# Antibody replacements at a histidine-centered site on NFATC1

A histidine on a strand of bovine NFATC1 (nuclear factor of activated T-cells, cytoplasmic 1) is the landmark of this site, and the starting antibody Fv surrounds it with aromatic side chains. All structures here are computed, so every binding effect is a prediction rather than a measurement.

Target sequence: PSLPALDWQLPSHSGPYELRIEVQPKSHHRAHYETEGSRGAVKASAGGHPSVQLHGYVESEPLTLQLFIGTADDRLLRPHAFYQVHRITGKTVSTASHEAVVCSTKVLEIPLLPENNMRATIDCAGILKLRNSDIELRKGETDIGRKNTRVRLVFRVHIPQPNGRTLSLQVASNPIECSQRSA

Starting Fv: VH: QVQLQESGPGLVKPSETLSLTCTVSGGSISSYYVHWVRQAPGKGLEWLGVIYYSGDTDYNTPFTSRLTISVDTSKNQFSLKLSSVTAADTAVYYCARGGYRYDWRGYFDYWGQGTLVTVSS VL: EIVLTQSPDFQSVTPKEKVTITCRASQSIGSNIHWYQQKPDQSPKLLIKYASQSFSGIPSRFSGSGSGTDFTLTINSLEAEDAATYYCHQSYTLPWTFGQGTKLEIK

The predicted pose of the binder on its target:
């Protein structure tokens, strides 16, 4: 049970495998607070939704793609202190998903299916803004919530290996500005 | 050996809430995804929704405002509630096992026997 | 939403003959199709998963084929016990959907 911590730096390519974001998210997504209604799923620039594919996987077993919200402006990629992923449901969502929590970070679990060429459309993910009061204990960081409004979608996959070990890959999206300011 | 069994009232009055349980025997349900499917008399199969191991759900579009699927892992039971029923909701209701965490199956390998619910005054 | 259209709706068949049932999807779904048999007053029973993979314990006379939008269930040398209604089911996108069914009766 030794999957890497979410702040562990992982490659997007190892051996025959590459985890790749085939369609990037838009550079802006208006996040919502818990007390507001959802602002919908993250979208792609040309319409539609982001997509992610695991290349080089030829086995028949489905895998799980993990998605969490990470930092955009830090030197190291880590879970974002002020934003978390939020599961989107309803008639506009065709991709199955469920939430899990890993060390206080919400993570979406999304199928990667051999029948779909290990490609997933990310129409099930929104971005939730945590209230500053809920995270004031992390104030030892030099940034406050109103200035730290850029995120990345961070995707992980864990691939069982024949030797019993697990190969873990990670890729982060282009940055997404989550504030409502347009000017 | 896992078995699924639906139970609940066979007769429900219009405008009331249809309430069913699916009891699982022969194993723990904490990791299973369970689907509900119904079949109106003489008609085909209709997928209603799924509950994942996490408690998250997805519902077929016509039912999103009326349907609640839930799980009680301490009782090895899944529940279906469908509010504001009409005669159109008369059907045999099935629970069926799909996948489980880390095994995203697209098919149903085990089905309950089904229970007929009639919506009538 | 993906619509599955089966053909025929009904067929009266003779034992020992080959029977073919088709299922057409309104968009490409890869091989994300599954076939079920339902006998009167019984629950559905899985026959074929992912277009062509026989489920455990299913007689070899049942086979499936196809990909994309056109799928076929074949019963080679029909037996009397195969009188039933057959459904295709897609798991490519939510909501999951079934075909309208194909009823087979024995002459």
């Amino acid at each position: 049970p030794s999957l890497p911590a979410l702040d562990w730096q992982l490659p997007s390519h190892s051996g025959p495998y590459e985890l790749r974001i085939e369609v990037q998210p838009k550079s802006h997504h208006r996040a919502h607070y818990e007390t507001e209604g959802s602002r919908g799923a993250v979208k792609a620039s040309a319409g539609g939704h982001p997509s992610v594919q695991l290349h080089g996987y030829v086995e028949s077993e489905p895998l799980t793609l993990q998605l969490f919200i990470g930092t955009a402006d830090d030197r190291l990629l880590r879970p974002h202190a002020f934003y978390q992923v939020h599961r989107i449901t309803g008639k506009t969502v065709s991709t199955a998903s469920h939430e899990a929590v890993v060390c206080s970070t919400k993570v979406l679990e999304i199928p990667l299916l051999p029948e779909n060429n290990m490609r997933a459309t990310i129409d099930c993910a929104g971005i939730l803004k945590l209230r500053n009061s809920d995270i004031e204990l992390r104030k030892g960081e030099t940034d406050i919530g109103r200035k730290n409004t850029r995120v990345r979608l961070v995707f992980r996959v864990h691939i069982p290996q024949p030797n019993g070990r697990t190969l873990s890959l990670q890729v982060a999206s282009n940055p997404i500005e989550c504030s409502q300011r347009s000017a | 050996q896992v078995q699924l069994q639906e139970s609940g009232p066979g007769l429900v009055k219009p405008s009331e809430t249809l309430s069913l349980t699916c009891t699982v025997s022969g194993g723990s349900i904490s990791s299973y995804y369970v689907h509900w499917v119904r079949q109106a008399p003489g008609k085909g199969l209709e997928w209603l929704g799924v509950i994942y191991y996490s408690g998250d759900t997805d519902y077929n579009t016509p039912f999103t405002s009326r349907l609640t699927i839930s799980v009680d892992t301490s009782k090895n039971q899944f529940s279906l509630k469908l509010s504001s029923v009409t005669a159109a909701d008369t059907a045999v209701y099935y629970c069926a096992r799909g996948g489980y965490r880390y095994d995203w199956r697209g098919y149903f390998d085990y089905w309950g026997q089904g229970t007929l619910v009639t919506v009538s005054s | 939403e993906i619509v599955l259209t089966q053909s025929p709706d009904f067929q009266s068949v003779t034992p020992k003959e080959k029977v073919t049932i088709t299922c057409r999807a309104s968009q490409s779904i890869g091989s994300n199709i599954h076939w079920y048999q339902q006998k009167p007053d019984q629950s559905p029973k899985l026959l074929i998963k992912y277009a062509s993979q026989s489920f455990s314990g299913i007689p070899s006379r049942f086979s499936g084929s196809g990909s994309g939008t056109d799928f076929t269930l074949t019963i080679n040398s029909l037996e009397a016990e195969d009188a039933a209604t057959y459904y295709c089911h897609q798991s490519y996108t939510l909501p999951w959907t079934f075909g309208q069914g194909t009823k087979l009766e024995i002459k």

Antibody residues carry HC (heavy chain) or LC (light chain) and are numbered sequentially along each chain. Unprefixed residues belong to the target.

At the start, HC Tyr33, HC Tyr52, HC Tyr53 and HC Trp104 lie against that histidine, His98. HC Asp58 pairs with Arg87 and HC Arg101 with Glu109, while the LC meets the loops bearing Ser94, Glu115 and Asn116.

## Serine in place of HC Asp58, phenylalanine in place of LC Leu94

With these replacements, predicted binding drops sharply. HC Asp58 forms a salt bridge with Arg87, while LC Leu94 rests on Ser94 and Ala96 and shares a backbone hydrogen bond with Ser94. The candidate has no reliable docking position. The lost charge or the bulkier ring could be responsible, and the starting design stays the current lead.

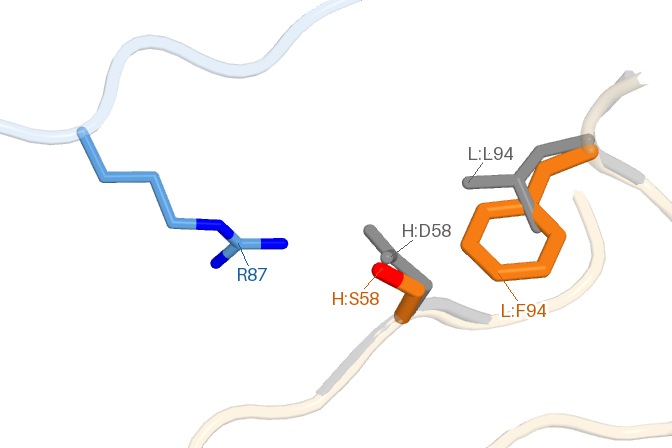
HC Ser58 and LC Phe94 (orange) are shown with the old side chains (gray, overlaid on the new pose) and target Arg87 (blue). Throughout, dashed lines are the polar contacts of just the one model drawn; a bond that most other predictions lack is treated as absent in the text.

## Histidine in place of HC Asp56, glutamine in place of HC Thr57, tyrosine in place of LC Thr93

With this set in place, the target is expected to be engaged far worse than by the current lead. HC Asp56 fits against Arg87 and His98 and hydrogen-bonds to the Glu99 backbone. The HC Thr57 backbone bonds to Arg87, and LC Thr93 touches Ser94. Each new side chain is larger, so crowding is plausible, but the candidate's placement is too uncertain to tell.

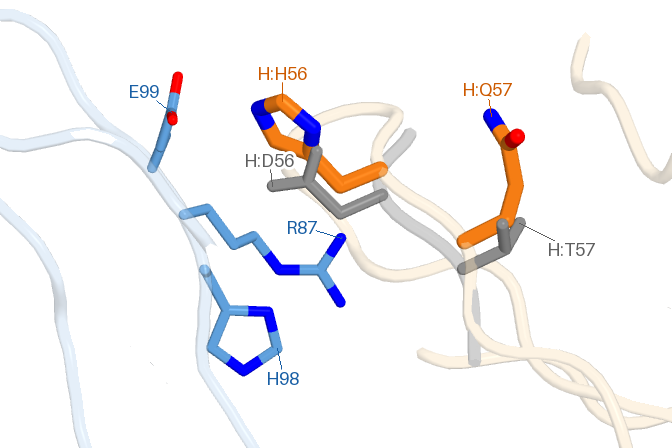
The replacements HC His56 and HC Gln57 appear with Arg87, His98 and Glu99.

## Arginine in place of HC Ser54, lysine in place of LC Gln53, serine in place of LC Thr93

The predicted effect of this trio is a large improvement. HC Ser54 only grazes His98 and Glu99, whereas arginine hydrogen-bonds to the Glu99 backbone. LC Lys53 forms a salt bridge with Glu115 where glutamine has no lasting contact, and LC Ser93 loosens its touch on Ser94.

Extra positive charge near these glutamates may help, though no replacement can be credited individually. This candidate becomes the current lead.

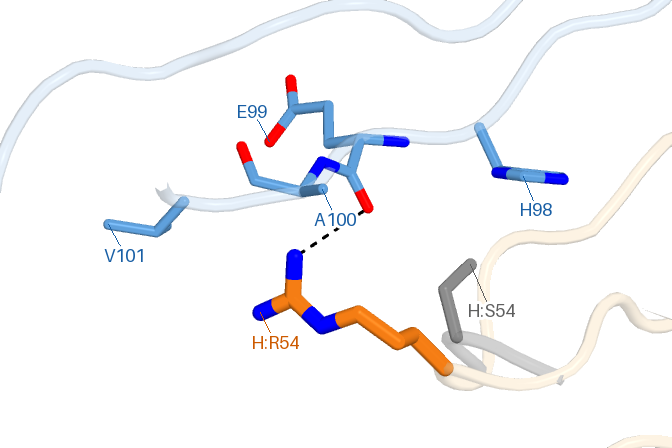
Arginine in place of HC Ser54 is shown with His98, Glu99, Ala100 and Val101.

## Serine in place of HC Arg54, tyrosine in place of both HC Thr61 and LC Ser91

This variant is predicted to bind about equally well. HC Ser54 gives up the Glu99 bond and leans on His98. HC Tyr61, in the framework, keeps the Lys91 contact and adds a bond to its backbone. LC Tyr91 reaches Leu113 and hydrogen-bonds to Glu115, where serine has no stable partner.

Elsewhere, HC Tyr102 and HC Trp104 gain packing, but the HC Arg101 salt bridge goes, as does the packing of HC Tyr33 on His98 and LC Tyr50 on Glu115. Gains and losses may cancel, and the current lead stays.

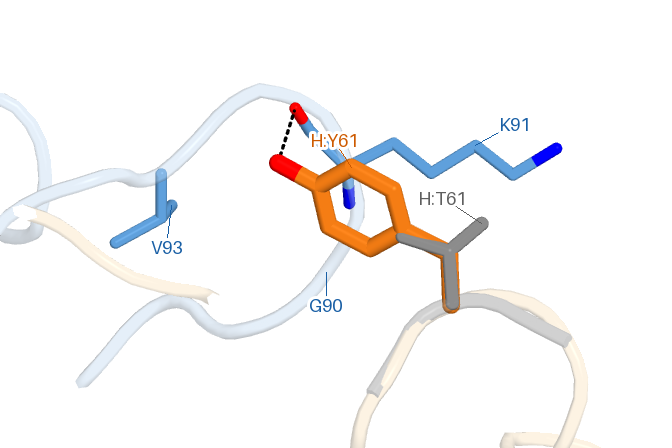
Tyrosine in place of HC Thr61 is shown with Gly90, Lys91 and Val93.

## Glutamate in place of HC Tyr52, histidine in place of LC Tyr92

When this pair is tried, modeled binding falls steeply. HC Tyr52 lies against His98 and LC Tyr92 against Asn116, and without them no dependable complex emerges. Trading a ring for an acid at a site that already holds Glu99 and Glu109 may be costly, although the LC change could also contribute. Neither is kept.

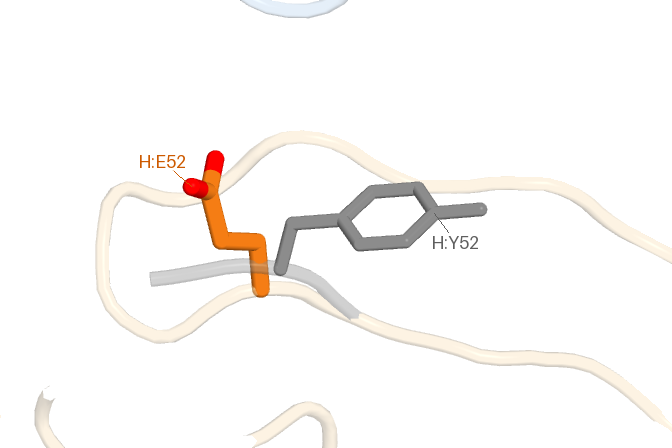
Glutamate in place of HC Tyr52 is shown with the old binder overlaid on the new pose and no target residue near enough to draw.

## Isoleucine in place of HC Trp104

With isoleucine here, predicted engagement is far worse than the current lead's. The tryptophan hydrogen-bonds to Thr64 and spreads across His98, Glu109, Ile110 and Pro111. Isoleucine has neither the broad flat face nor the ring NH, which likely explains why the candidate finds no convincing fit. As the only change, it isolates the importance of HC Trp104, which stays.

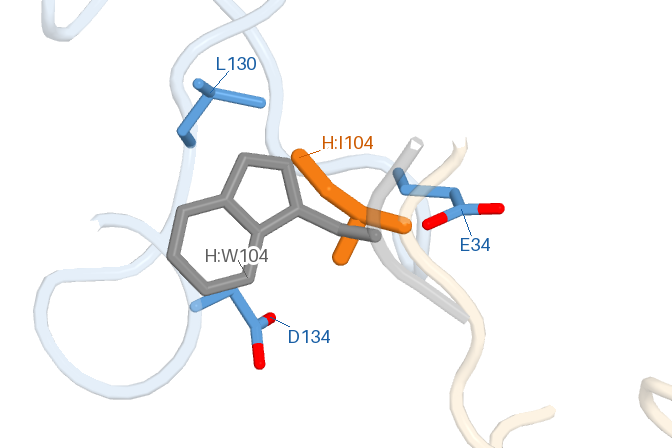
Isoleucine in place of HC Trp104 appears with Glu34, Leu130 and Asp134, with the old binder overlaid on the new pose.

## Serine in place of HC Arg54, histidine in place of HC Tyr102

The computed result is a slight improvement. HC Ser54 again exchanges the Glu99 bond for contact with His98. HC Tyr102 simply rests on Thr64, whereas histidine hydrogen-bonds to it, so a compact polar ring may suit that hydroxyl better. Both replacements enter the current lead, which suggests that HC Arg54 is dispensable.

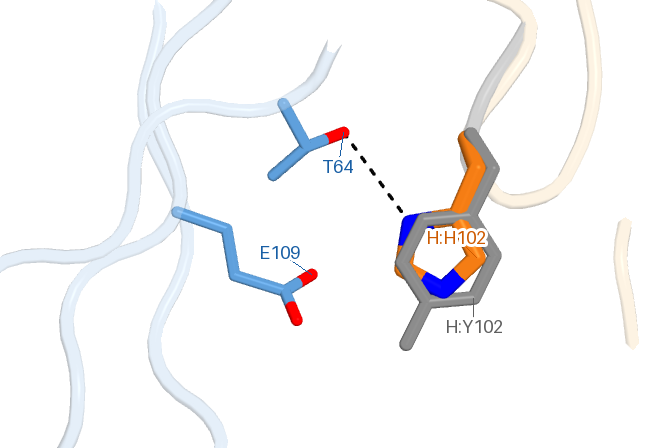
Histidine in place of HC Tyr102 is shown with Thr64 and Glu109.

## Tyrosine in place of both HC His102 and LC Ser91, arginine in place of LC Lys53

This variant is expected to bind worse. HC Tyr102 loses the Thr64 hydrogen bond, LC Arg53 loses the Glu115 salt bridge despite keeping the charge, and LC Tyr91 only brushes Leu113. Packing elsewhere shifts in both directions. The missing polar contacts are a reasonable explanation, and the current lead is unchanged.

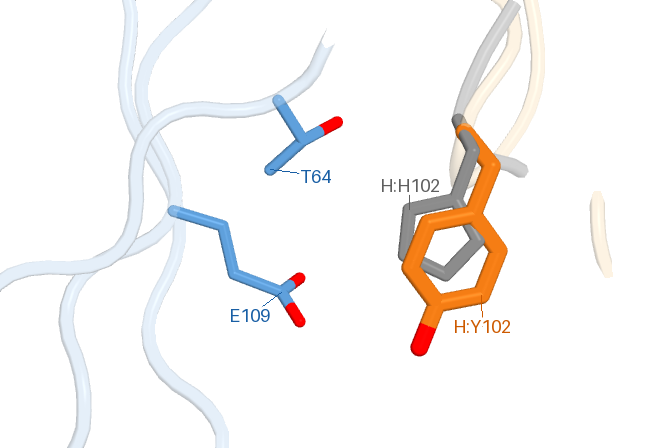
Tyrosine in place of HC His102 is shown with Thr64 and Glu109.

## Phenylalanine in place of HC Tyr53, serine in place of HC His102

With this pair, modeled binding holds steady. HC Phe53 stays on His98 but lacks the hydroxyl that bonds to Glu109, and HC Ser102 skims Pro62 and Thr64 without histidine's hydrogen bond. HC Trp104 gains contact with Pro62, while HC Asp56 nears the like-charged Glu99. These contacts do not readily explain the even result. The candidate is not carried forward.

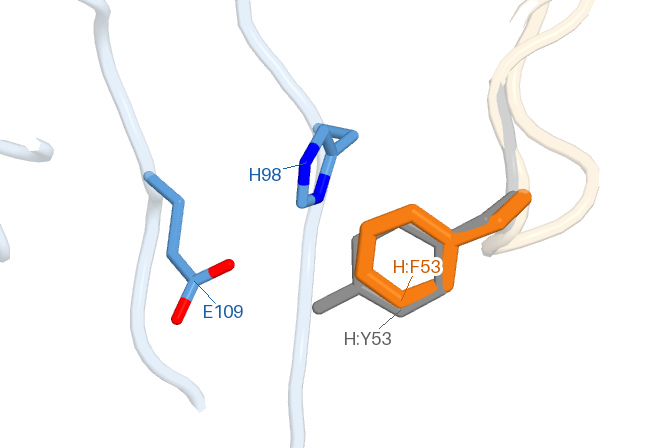
Phenylalanine in place of HC Tyr53 is shown with His98 and Glu109.

## Aspartate in place of HC Thr61, threonine in place of HC His102

With these in place, the target is predicted to be engaged worse than by the current lead. HC Asp61 touches Lys91 as threonine does, with no salt bridge despite the opposite charges. HC Thr102 loses the Thr64 bond, perhaps for lack of reach, and LC Leu94 slips off Ala96. Both replacements are dropped.

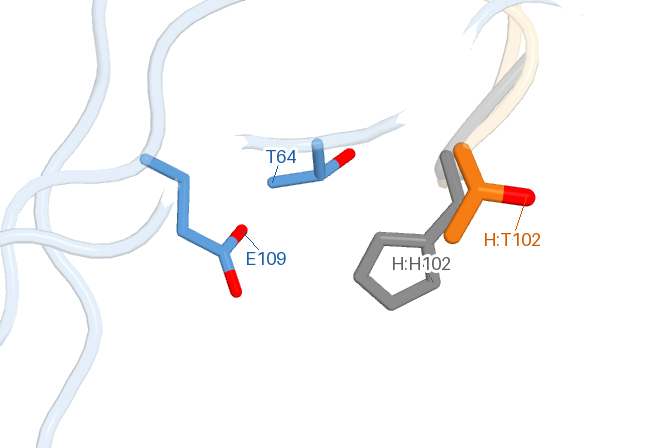
Threonine in place of HC His102 is shown with Thr64 and Glu109.

## Phenylalanine in place of HC Tyr53, methionine in place of HC Gly106, tyrosine in place of LC Ser91

The prediction for this combination is an improvement. HC Phe53 keeps His98 and gives up the Glu109 bond, while HC His102 now nestles against Thr64 and Glu109. Unlike serine, LC Tyr91 lies on Leu113 and Glu115 and hydrogen-bonds to the latter, though LC Tyr50 loses its packing there and LC Lys53 its salt bridge.

HC Met106, like glycine, has no persistent target contact, so any contribution is presumably indirect. The other replacements appear in earlier candidates without a gain, so context seems to matter. This becomes the current lead.

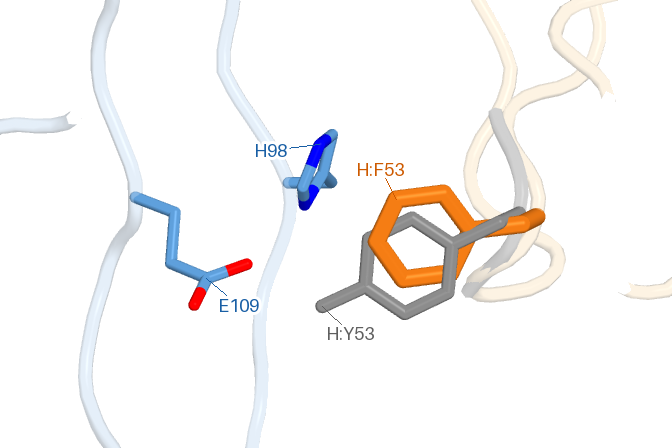
Phenylalanine in place of HC Tyr53 appears beside His98 and Glu109.

## Arginine in place of LC Asn32

The arginine variant is predicted to bind worse. Asparagine hydrogen-bonds to Asn116, whereas arginine stretches over Leu113, Glu115 and Asn116 without that bond. Farther away, HC Arg101 regains Glu109, HC His102 switches its bond from Glu109 to Thr64, and HC Ser54 and HC Thr61 lose packing. A short, well-placed amide apparently suits this spot better, and it stays.

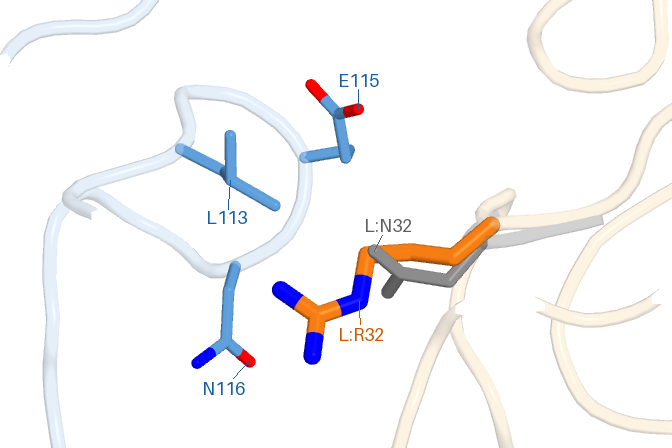
Arginine in place of LC Asn32 is shown with Leu113, Glu115 and Asn116.

## Aspartate in place of HC Tyr52, tyrosine in place of HC Arg105

When these are tried, computed binding drops heavily, leaving no trustworthy arrangement. In the current lead, HC Tyr52 flanks His98, and HC Arg105 bonds to the Ser60 backbone, lies on Pro62 and forms a salt bridge with Glu115. Either loss could matter. An acid at HC position 52 again accompanies a collapse, but again it is not the only change. The current lead stands.

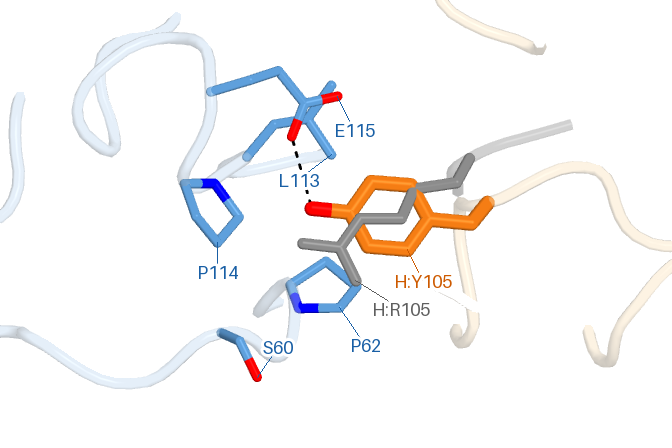
Tyrosine in place of HC Arg105 is shown with Ser60, Pro62, Leu113, Pro114 and Glu115.

## Tyrosine in place of HC Phe53, serine in place of HC His102, alanine in place of HC Met106

With this set in place, expected engagement is worse than the current lead's. HC Tyr53 restores its Glu109 bond, but HC Ser102 gives up histidine's packing and its own bond to Glu109. HC Ala106 remains off the target, and HC Thr61 leaves Lys91. Losing the histidine or an indirect effect of the methionine may be the cause. The candidate is set aside.

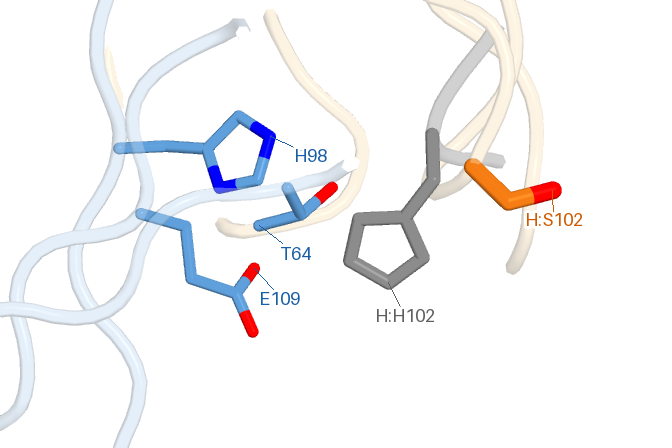
Serine in place of HC His102 is shown with Thr64, His98 and Glu109.

## What this target wants from a binder

The best design overall, predicted to bind far better than the start, carries the replacements HC Phe53, HC His102, HC Met106, LC Lys53, LC Tyr91 and LC Ser93.

Final Fv: VH: QVQLQESGPGLVKPSETLSLTCTVSGGSISSYYVHWVRQAPGKGLEWLGVIYFSGDTDYNTPFTSRLTISVDTSKNQFSLKLSSVTAADTAVYYCARGGYRHDWRMYFDYWGQGTLVTVSS VL: EIVLTQSPDFQSVTPKEKVTITCRASQSIGSNIHWYQQKPDQSPKLLIKYASKSFSGIPSRFSGSGSGTDFTLTINSLEAEDAATYYCHQYYSLPWTFGQGTKLEIK

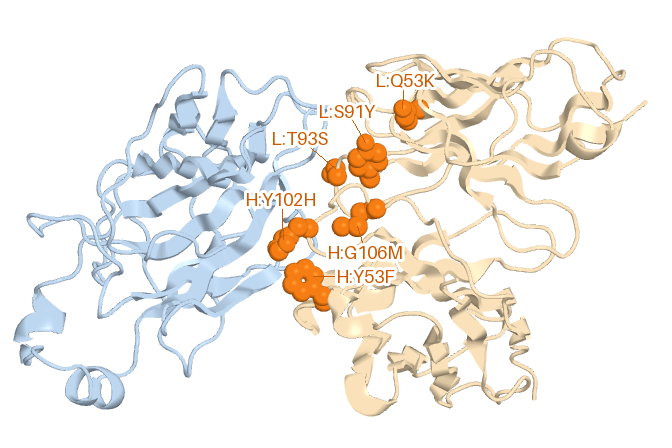
The final complex shows the target in pale blue and the binder in pale orange, with side chains that differ from the start as orange spheres.

The predictions favor aromatic rings around His98. HC Trp104 has the clearest support, alongside HC Tyr33, HC Tyr52 and a ring at HC position 53 that needs no hydroxyl. Histidine appears to be the best fit tried at HC position 102, beside Thr64 and Glu109.

Around that core, they favor matched polar partners: HC Asp56 and HC Asp58 at Arg87, HC Arg105 and LC Tyr91 at Glu115, and LC Asn32 at Asn116. LC Leu94 covers Ser94 and Ala96.

They argue directly against isoleucine at HC position 104 and arginine at LC position 32. Less certainly, since the replacements come in groups, they disfavor an acid at HC position 52 and the removal of the aspartates facing Arg87.